# An antibody Fv against an NTF2 fold protein

The target is an NTF2 fold domain-containing protein from an Acidobacteriota bacterium. Its site combines a largely hydrophobic helical face with a neighbouring loop and strand, bordered by arginines.

Target sequence: MPDPDTAIRIAEIIWTPLYGRETVAGQSPIKAELRDNVWTVTGSGPPENALFAFIFQTDGRILSVGRGPVDG

Starting Fv: VH: QVQLVESGGGVVQPGRSLRLSCAASGFTVSDYLMHWIRQSPGKGLEWVAIIFFNSDSTYYADSVKGRFTISRDNSKNTLYLQMNSLRAEDTAVYYCAKDGVTLENPDYAMDVWGQGTTVTVSS VL: DIQMTQSPSTLSTSVGDRVTITCRASQSISEYLAWYQQKPGKAPKLLIYKASTLQSGVPSRFSGSGSGTEFTLTISSLQPDDFATYYCQQDDKGFTFGQGTKLEIK

Structure prediction before any mutation:
């Protein structure tokens, strides 16, 4: 999975059934940053409302999803 | 051809456990979102749980959260529903279903269903 | 949660009739609605998704329309194979089914 756009698509698919389409639409612009073979995908807005997903680069495996600030 | 076959239903007393299985053929279960749905005369069709493609991420209906666990064994191409602390209101026909959503087609649709397996919870 | 209400609960009709079944959502779900057909003793079968997109293999006499809170399933000329129960289901937030509409022979 070589690009941030694929990571964002995976995150949107995971977020939608849990949070609903309006909430996911409100996360734009969505960012994906790569560190240590893990895409960190985050939504925009206040940190307590921003969605996140951690996605493994090599196979697209979803490591974690949620809402709110992430621990580093 | 794509097929899903559920098994493991039965009659049990309240408080007991059951594990349902859903054997898939014609496609790889880990490539798709997979659902459990149940149907009862009192509540009709009710979504129960989802497991995400290539993932251990799962979500549950509030009515089963903490009692039911959806899981997958990729080596057997099989989906499971572990049902603990069963209640009378869990009595239903349980279906597994494949979702048609993919990275290329992001529209949800439960496009393949199994035949169902019956769970009866009664004293 | 989003509630889905179908009408009518039962519809008596004849082969060749045009049939319309309605589904109402408790809040806007845009176009994120599917229709299923279920015959006694069988699993539901997907007919339509995203309000109006016909699933592969479904006869063209079936159609769906609507957006927001009101949706319809139409069968343009009823065939004997179409007597069944029909369910709508939203996928805008979670997954919620309507209570069903039973289509019976008159």
């Amino acid at each position: 999975m070589p690009d941030p756009d694929t990571a964002i698509r995976i995150a949107e698919i995971i977020w939608t059934p849990l949070y609903g389409r309006e909430t996911v639409a409100g996360q734009s612009p969505i960012k994906a940053e790569l560190r240590d073979n893990v895409w960190t995908v985050t939504g925009s807005g206040p940190p307590e409302n921003a969605l996140f997903a951690f996605i493994f680069q090599t196979d697209g495996r979803i490591l974690s999803v949620g809402r709110g600030p992430v621990d580093g | 051809q794509v097929q899903l076959v559920e098994s493991g239903g039965g009659v049990v007393q309240p408080g007991r456990s059951l594990r349902l299985s859903c054997a898939a053929s014609g496609f790889t279960v880990s490539d798709y979102l997979m659902h459990w749905i149940r149907q009862s005369p009192g509540k009709g069709l009710e979504w129960v749980a989802i497991i995400f493609f290539n993932s251990d991420s799962t979500y549950y209906a509030d009515s089963v959260k903490g009692r039911f666990t959806i899981s997958r064994d990729n080596s057997k191409n099989t989906l499971y529903l572990q049902m603990n602390s069963l209640r009378a209101e869990d009595t239903a026909v349980y279906y597994c279903a494949k979702d048609g959503v993919t990275l290329e087609n992001p529209d949800y649709a439960m496009d393949v269903w199994g035949q169902g397996t019956t769970v009866t919870v009664s004293s | 949660d989003i509630q889905m209400t179908q009408s009518p609960s039962t519809l008596s009709t004849s082969v060749g009739d045009r049939v319309t079944i309605t589904c109402r959502a408790s809040q806007s779900i845009s176009e994120y609605l599917a229709w299923y057909q279920q015959k006694p003793g069988k699993a539901p079968k997907l007919l339509i998704y995203k309000a109006s997109t016909l699933q592969s293999g479904v006869p063209s006499r079936f159609s769906g329309s609507g957006s927001g809170t009101e949706f319809t399933l139409t069968i343009s000329s009823l065939q004997p194979d179409d007597f069944a129960t029909y369910y709508c289901q939203q996928d805008d937030k979670g997954f919620t089914f309507g209570q069903g509409t039973k289509l019976e022979i008159k």

All structures and binding outcomes here are computed, and none has been measured. Binder residues carry H: or L: for the heavy or light chain, target residues have no prefix, and numbering runs sequentially along each chain.

Initially, the heavy chain covers Ile10, Ile13, Ile14, Pro17 and Leu18 and reaches the loop from Asp59 to Ile62, while the light chain gathers around Arg21. Each variant is made from the best design so far, the incumbent, and its substitutions carry forward only if it takes that place.

## Arg21 and the helical face

Should the binder carry L:Tyr32 to Leu, its predicted affinity falls sharply. Leucine still lies against Arg21, but L:Asp91 loses its salt bridge and backbone hydrogen bond to that arginine, while L:Asp92 gains a bond to the arginine's backbone. The flat tyrosine ring probably helps position Arg21 for the charge pairing.

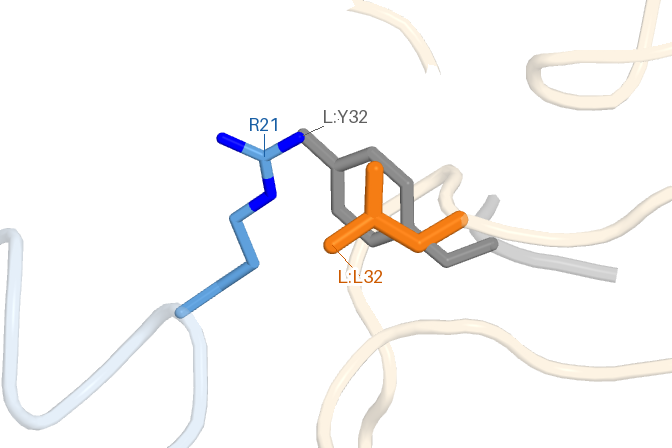
L:Tyr32 to Leu beside Arg21, with the old side chain gray, the new one orange and the target blue. Only one of the repeated predictions is pictured each time, with dashes for its possible hydrogen bonds; the discussion ignores those that don't recur across predictions.

Comparing H:Leu33 to Ala, H:Ser55 to Arg and H:Leu103 to Ile with the incumbent gives a tie in predicted binding. Isoleucine keeps the contacts with Arg9 and Ile10, alanine no longer reaches Ile13, and arginine leaves Ile62 to graze Arg61. H:Asn54 also loses its hydrogen bond to Asp59. The contacts do not explain why these losses cost so little.

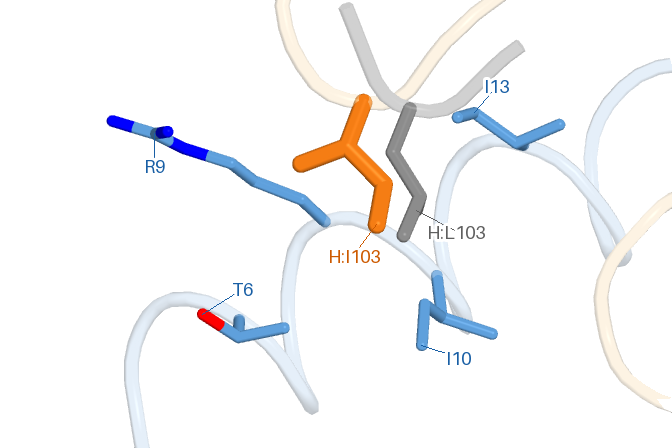
H:Leu103 to Ile among Thr6, Arg9, Ile10 and Ile13.

Under H:Phe53 to Trp and H:Ser55 to Glu, computed affinity moves downward. The larger ring finds only the same partners, Ile10 and Ile13, and glutamate gives up Ile62. H:Leu33, H:Asn54 and H:Tyr108 lose contacts too, suggesting that the added bulk or charge disturbs the surrounding fit.

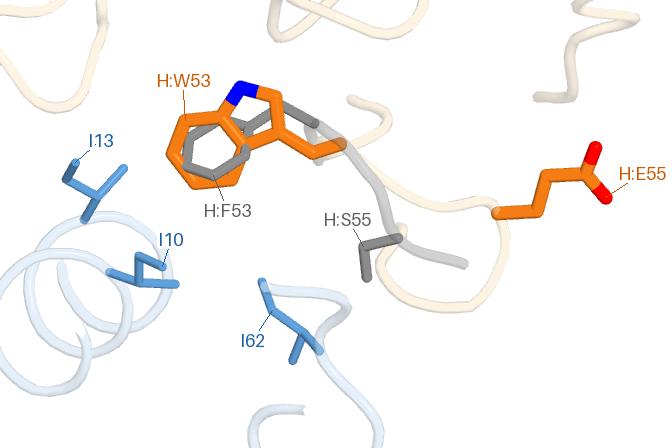
H:Phe53 to Trp and H:Ser55 to Glu, with Ile10, Ile13 and Ile62.

The variant with H:Leu33 to Phe and H:Phe52 to Leu is predicted to be the stronger binder, and becomes the incumbent. H:Phe33 spans Ile13, Ile14 and Pro17, where leucine met only Ile13. H:Leu52 keeps Ile14 but releases Pro17, which H:Ile50 now touches, and H:Asn54 gains a backbone-to-backbone hydrogen bond with Ile62. Relocating the aromatic ring appears to suit this nonpolar surface, though neither substitution can be credited alone.

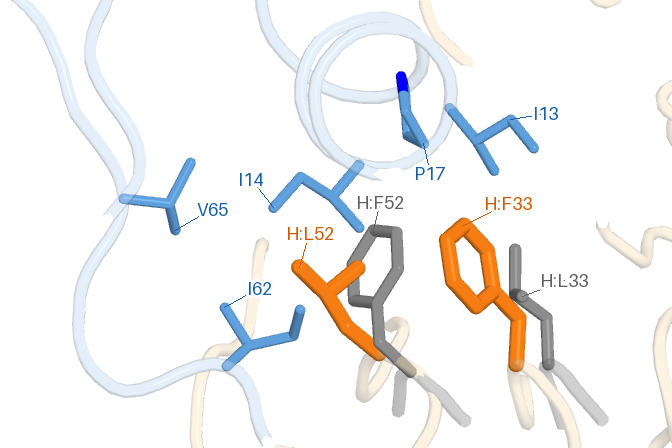
H:Leu33 to Phe and H:Phe52 to Leu, with Ile13, Ile14, Pro17, Ile62 and Val65.

## Around Thr16, Pro17 and the Asp59 loop

Within the binder, changing H:Tyr108 to Phe leaves predicted affinity about the same, so tyrosine stays. The ring still rests on Thr16 and Pro17, but the hydrogen bond to the Ile13 backbone and the Arg21 contact disappear. That bond may barely repay the cost of taking the hydroxyl out of water.

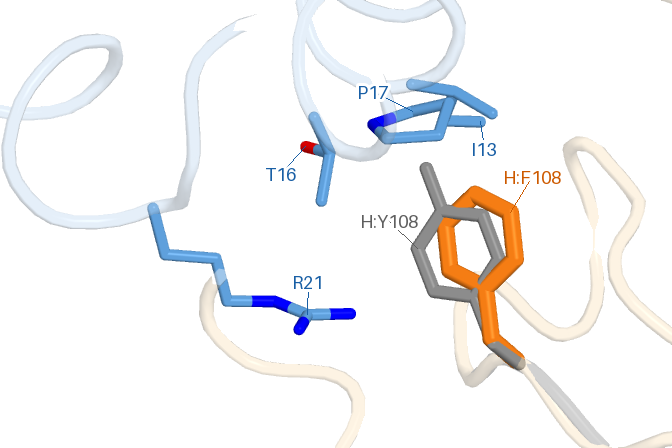
H:Tyr108 to Phe beside Ile13, Thr16, Pro17 and Arg21.

Should the binder carry H:Asn54 to Tyr, H:Tyr108 to Val and L:Lys93 to Met, its affinity is expected to fall. H:Tyr54 keeps the backbone bond with Ile62 but loses the Asp59 hydrogen bond and the Arg61 contact. Valine makes no lasting contact, and methionine retains Gly20 but not Tyr19. Any of these losses could contribute.

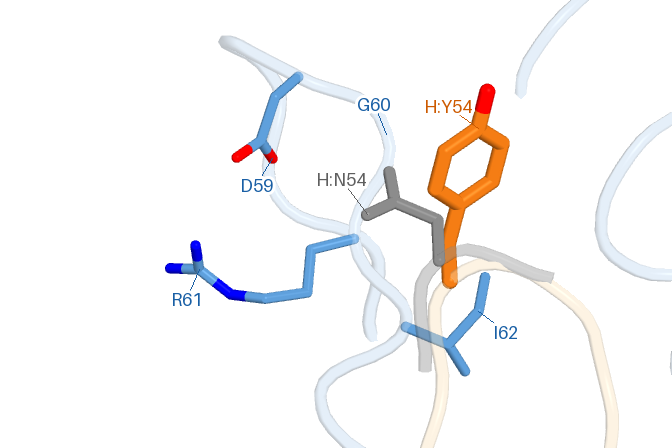
H:Asn54 to Tyr beside Asp59, Gly60, Arg61 and Ile62.

Set against the incumbent, H:Ser55 to Glu, H:Tyr108 to Glu and L:Asp92 to Tyr come out about even in modelled binding. Neither glutamate settles against the target, and H:Asn54 loses its hydrogen bonds to the loop. L:Tyr92 keeps the backbone bond with Arg21 and adds packing against Arg21 and Glu22, while H:Leu52 picks up Pro17 and Leu18. These gains may offset the losses.

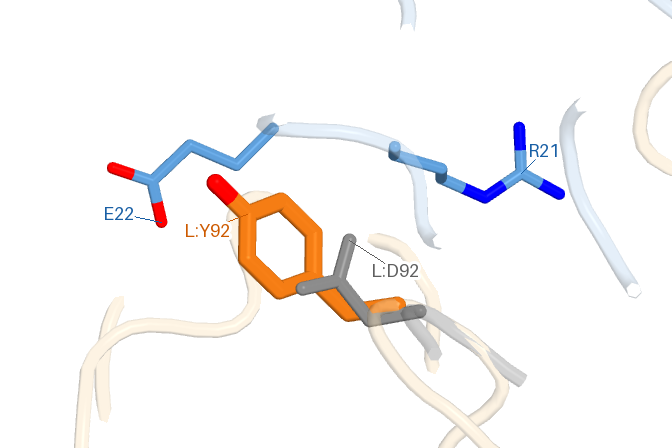
L:Asp92 to Tyr beside Arg21 and Glu22.

Under H:Ser55 to Asp and H:Tyr108 to Trp, predicted affinity drops steeply. Aspartate leaves Ile62, while tryptophan keeps the Ile13 hydrogen bond but trades Thr16 and Arg21 for packing against Ile13 and Ile14. The binder shifts, forming a salt bridge from H:Asp31 to Arg61 but pulling H:Phe33 off Ile13 and Pro17, and H:Ile50 off Pro17. The new charge pair seems a poor exchange for that central packing.

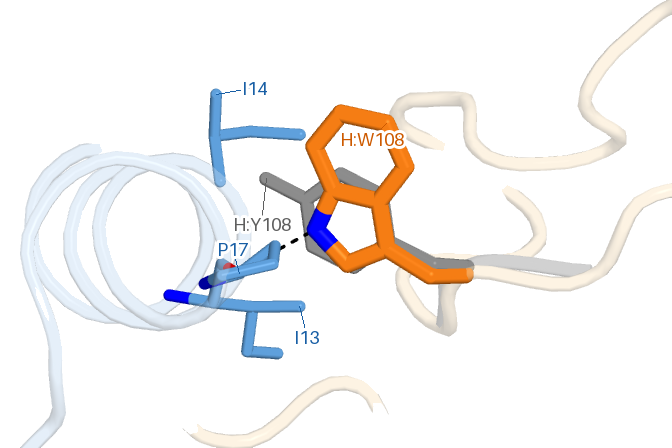
H:Tyr108 to Trp near Ile13, Ile14 and Pro17, with the old binder laid onto the new pose.

Built with H:Phe33 to Val, H:Asn54 to Tyr and L:Asp92 to Ala, the next variant is the weaker binder by prediction. Valine loses all the ring's helical contacts, plausibly because it is too short. Tyrosine touches Gly60 but gives up Asp59 and Arg61. Alanine preserves the Arg21 hydrogen bond, which needs only backbone atoms.

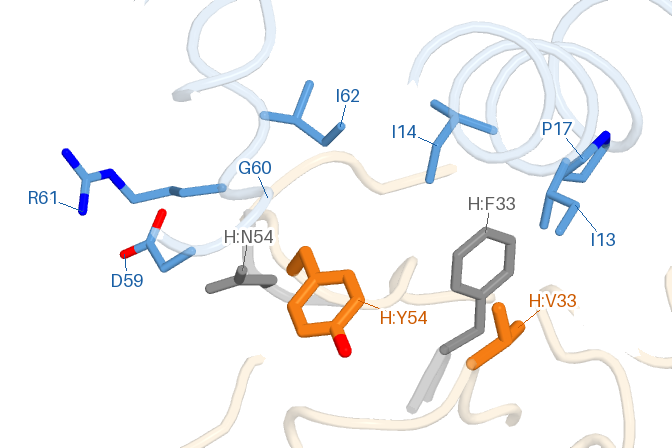
H:Phe33 to Val and H:Asn54 to Tyr, with Ile13, Ile14, Pro17 and the loop from Asp59 to Ile62.

## Ile14 and the neighbouring strand

Changing H:Leu52 to Asn greatly decreases computed affinity. Asparagine still meets Ile14, although neighbouring H:Phe53 loses Ile13. The old and new side chains are similar in size, so the likely penalty is burying a polar amide against a surface that cannot replace its hydrogen bonds to water.

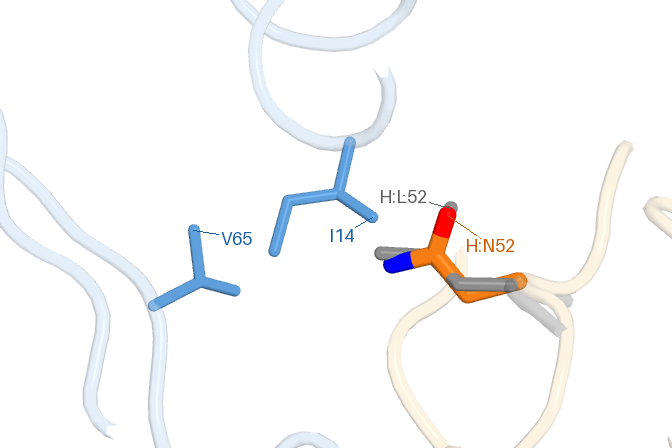
H:Leu52 to Asn beside Ile14 and Val65.

Should the binder carry H:Ser57 to Ile, its predicted affinity rises, making this the incumbent. Serine only brushes Ile62 and Val65, whereas isoleucine sits against Val65. This isolated substitution probably helps by extending the hydrophobic interface onto the strand.

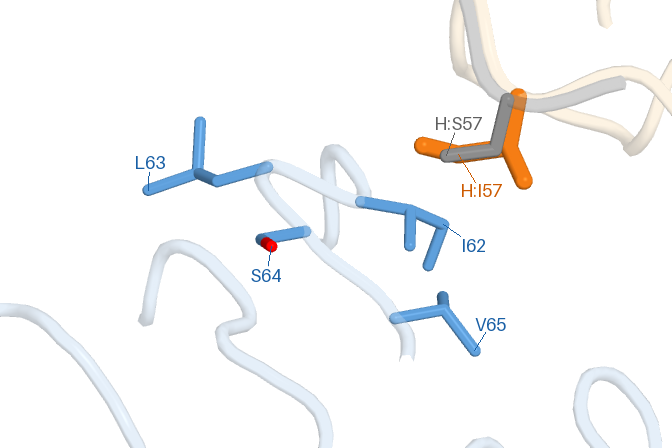
H:Ser57 to Ile along Ile62, Leu63, Ser64 and Val65.

## CDR-H3 and its neighbours on the helical face

Weighing H:Val101 to Ala, H:Leu103 to Val and H:Tyr108 to Leu against the incumbent gives the predicted advantage to the variant, and all three carry forward. H:Val103 leaves Arg9 and sits on Ile10 and Ile13. Alanine drops a marginal Ile13 contact, and H:Leu108 only skims Thr16 and Arg21. Elsewhere, H:Leu52 gains Leu18 and H:Phe53 gains Ile10, while H:Tyr59 loses Ile14 and Pro17. Smaller side chains may let their neighbours seat better, but their effects cannot be separated.

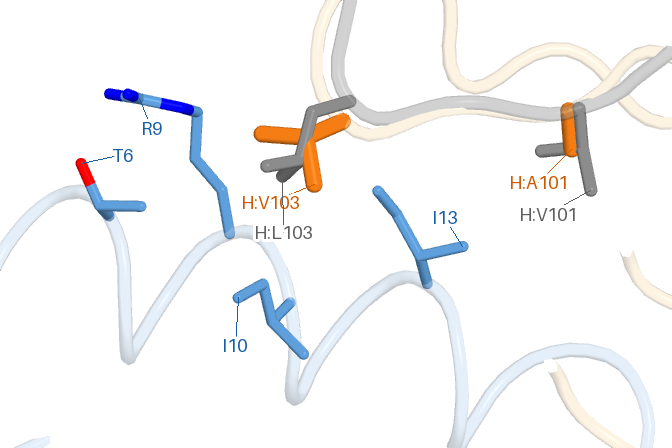
H:Leu103 to Val and H:Val101 to Ala, with Thr6, Arg9, Ile10 and Ile13.

Under H:Ser55 to Thr and H:Leu108 to Asn, modelled affinity moves far downward. Both new residues keep their predecessors' contacts, but H:Ile57 loses Ile62 and H:Tyr59 loses Leu18. These modest changes do not readily explain so large a fall.

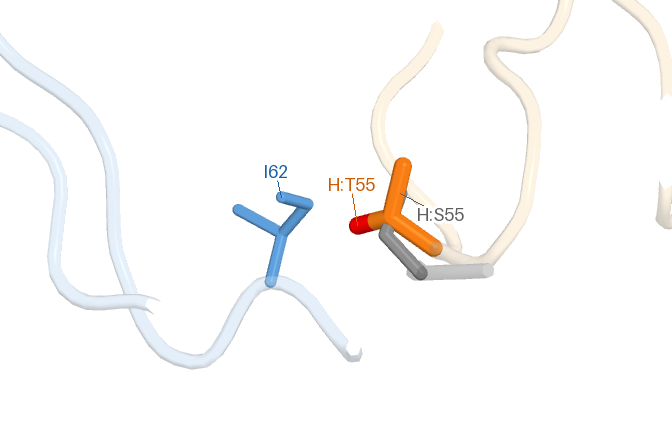
H:Ser55 to Thr beside Ile62.

The variant combining H:Ile50 to Lys, H:Pro106 to Leu and L:Lys93 to Arg is predicted to be much the weaker binder. The original residues touch Pro17, Ile13 and Gly20, respectively, but the variant cannot be placed reliably on the target. Burying a lysine or losing proline's constraint on the loop could be responsible.

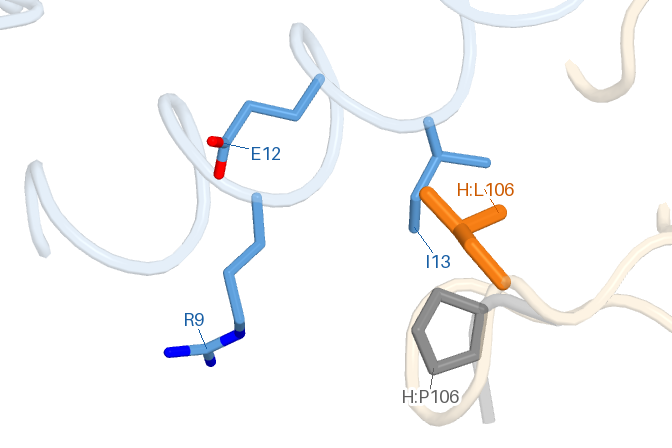
H:Pro106 to Leu near Arg9, Glu12 and Ile13, with the variant laid onto the earlier design's pose.

## The Asp59 loop and the edges of the site

Together, H:Leu52 to Ile, H:Asn54 to Tyr and H:Ile57 to Leu decrease predicted affinity. H:Ile52 retains Ile14 and Leu18, and H:Leu57 retains Ile62 and Val65 but loses Ser64. Tyrosine forfeits the Arg61 contact and the hydrogen bonds to the Asp59 and Gly60 backbones. Every variant containing H:Tyr54 fares worse, which casts suspicion on it without isolating it.

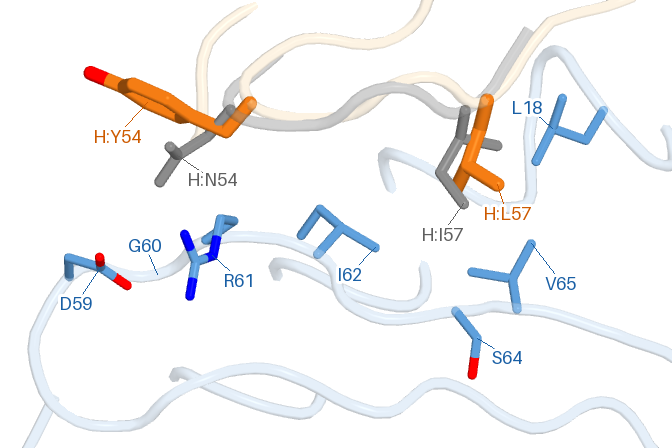
H:Asn54 to Tyr and H:Ile57 to Leu, with Leu18, Asp59 through Ile62, Ser64 and Val65.

Should the binder carry H:Asn54 to Pro, its computed affinity falls sharply. Proline touches Ile62 but, having neither a side-chain amide nor a backbone NH, keeps none of asparagine's hydrogen bonds. H:Ser55 gains a bond to Ile62, yet H:Phe53 loses Ile10, Ile13 and Ile14. Since an earlier variant ties without the H:Asn54 bonds, distortion of the binder's loop probably contributes.

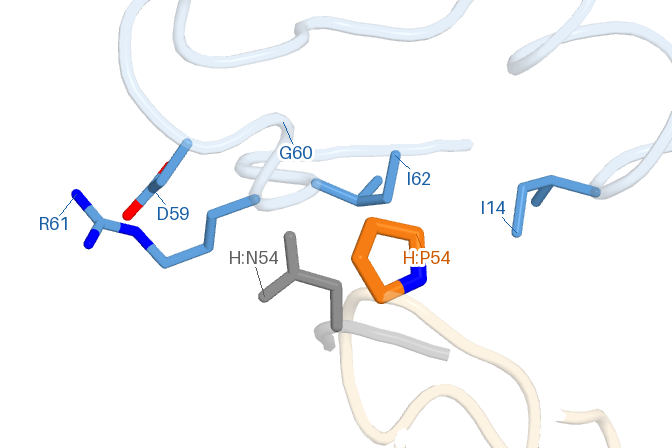
H:Asn54 to Pro beside Ile14 and Asp59 through Ile62.

With H:Val103 to Phe, L:Asp91 to Met and L:Phe95 to Ile, the predicted advantage goes to the incumbent by a wide margin. No trustworthy bound arrangement emerges, so the new contacts are unknown. The substitutions remove the charge paired with Arg21 and a ring covering Pro17, and may crowd Ile10 and Ile13.

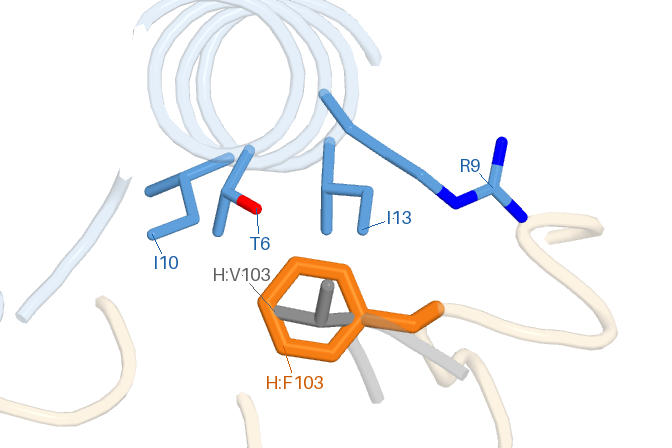
H:Val103 to Phe with Thr6, Arg9, Ile10 and Ile13.

## The whole interface

The best design carries H:Phe33, H:Leu52, H:Ile57, H:Ala101, H:Val103 and H:Leu108. It is predicted to bind far better than the starting Fv, with a confidently modelled interface.

Final Fv: VH: QVQLVESGGGVVQPGRSLRLSCAASGFTVSDYFMHWIRQSPGKGLEWVAIILFNSDITYYADSVKGRFTISRDNSKNTLYLQMNSLRAEDTAVYYCAKDGATVENPDLAMDVWGQGTTVTVSS VL: DIQMTQSPSTLSTSVGDRVTITCRASQSISEYLAWYQQKPGKAPKLLIYKASTLQSGVPSRFSGSGSGTEFTLTISSLQPDDFATYYCQQDDKGFTFGQGTKLEIK

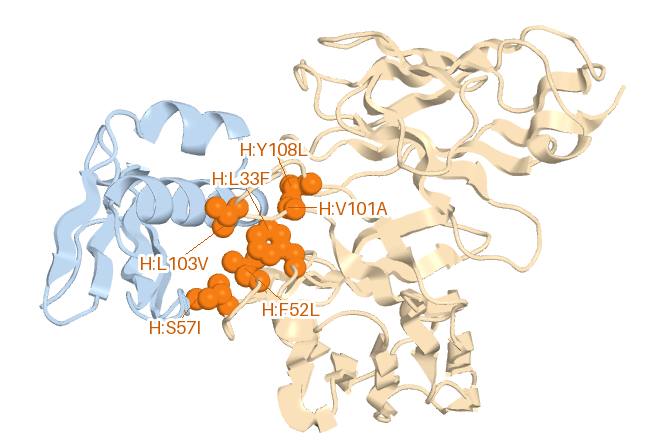
The final complex, with the target pale blue, the binder pale orange and side chains that differ from the start as orange spheres.

The predictions favor a closely fitted hydrophobic centre: an aromatic ring at H:33 over Ile13, Ile14 and Pro17, leucine at H:52 against Ile14 and Leu18, and isoleucine at H:57 reaching Val65. H:Ile50, H:Phe53, H:Tyr59, H:Pro106 and L:Phe95 complete the cover, and smaller nonpolar residues at H:101, H:103 and H:108 are favored as a set.

At the edges, they favor keeping H:Asn54 bonded to the target loop's backbone, a small serine at H:55, and L:Tyr32 with L:Asp91 around Arg21. The clearest things to avoid are a polar amide at H:52, proline at H:54 and leucine at L:32. Tyrosine at H:54, lysine at H:50 and tryptophan at H:53 or H:108 also look unfavorable, though that evidence comes only from combined substitutions.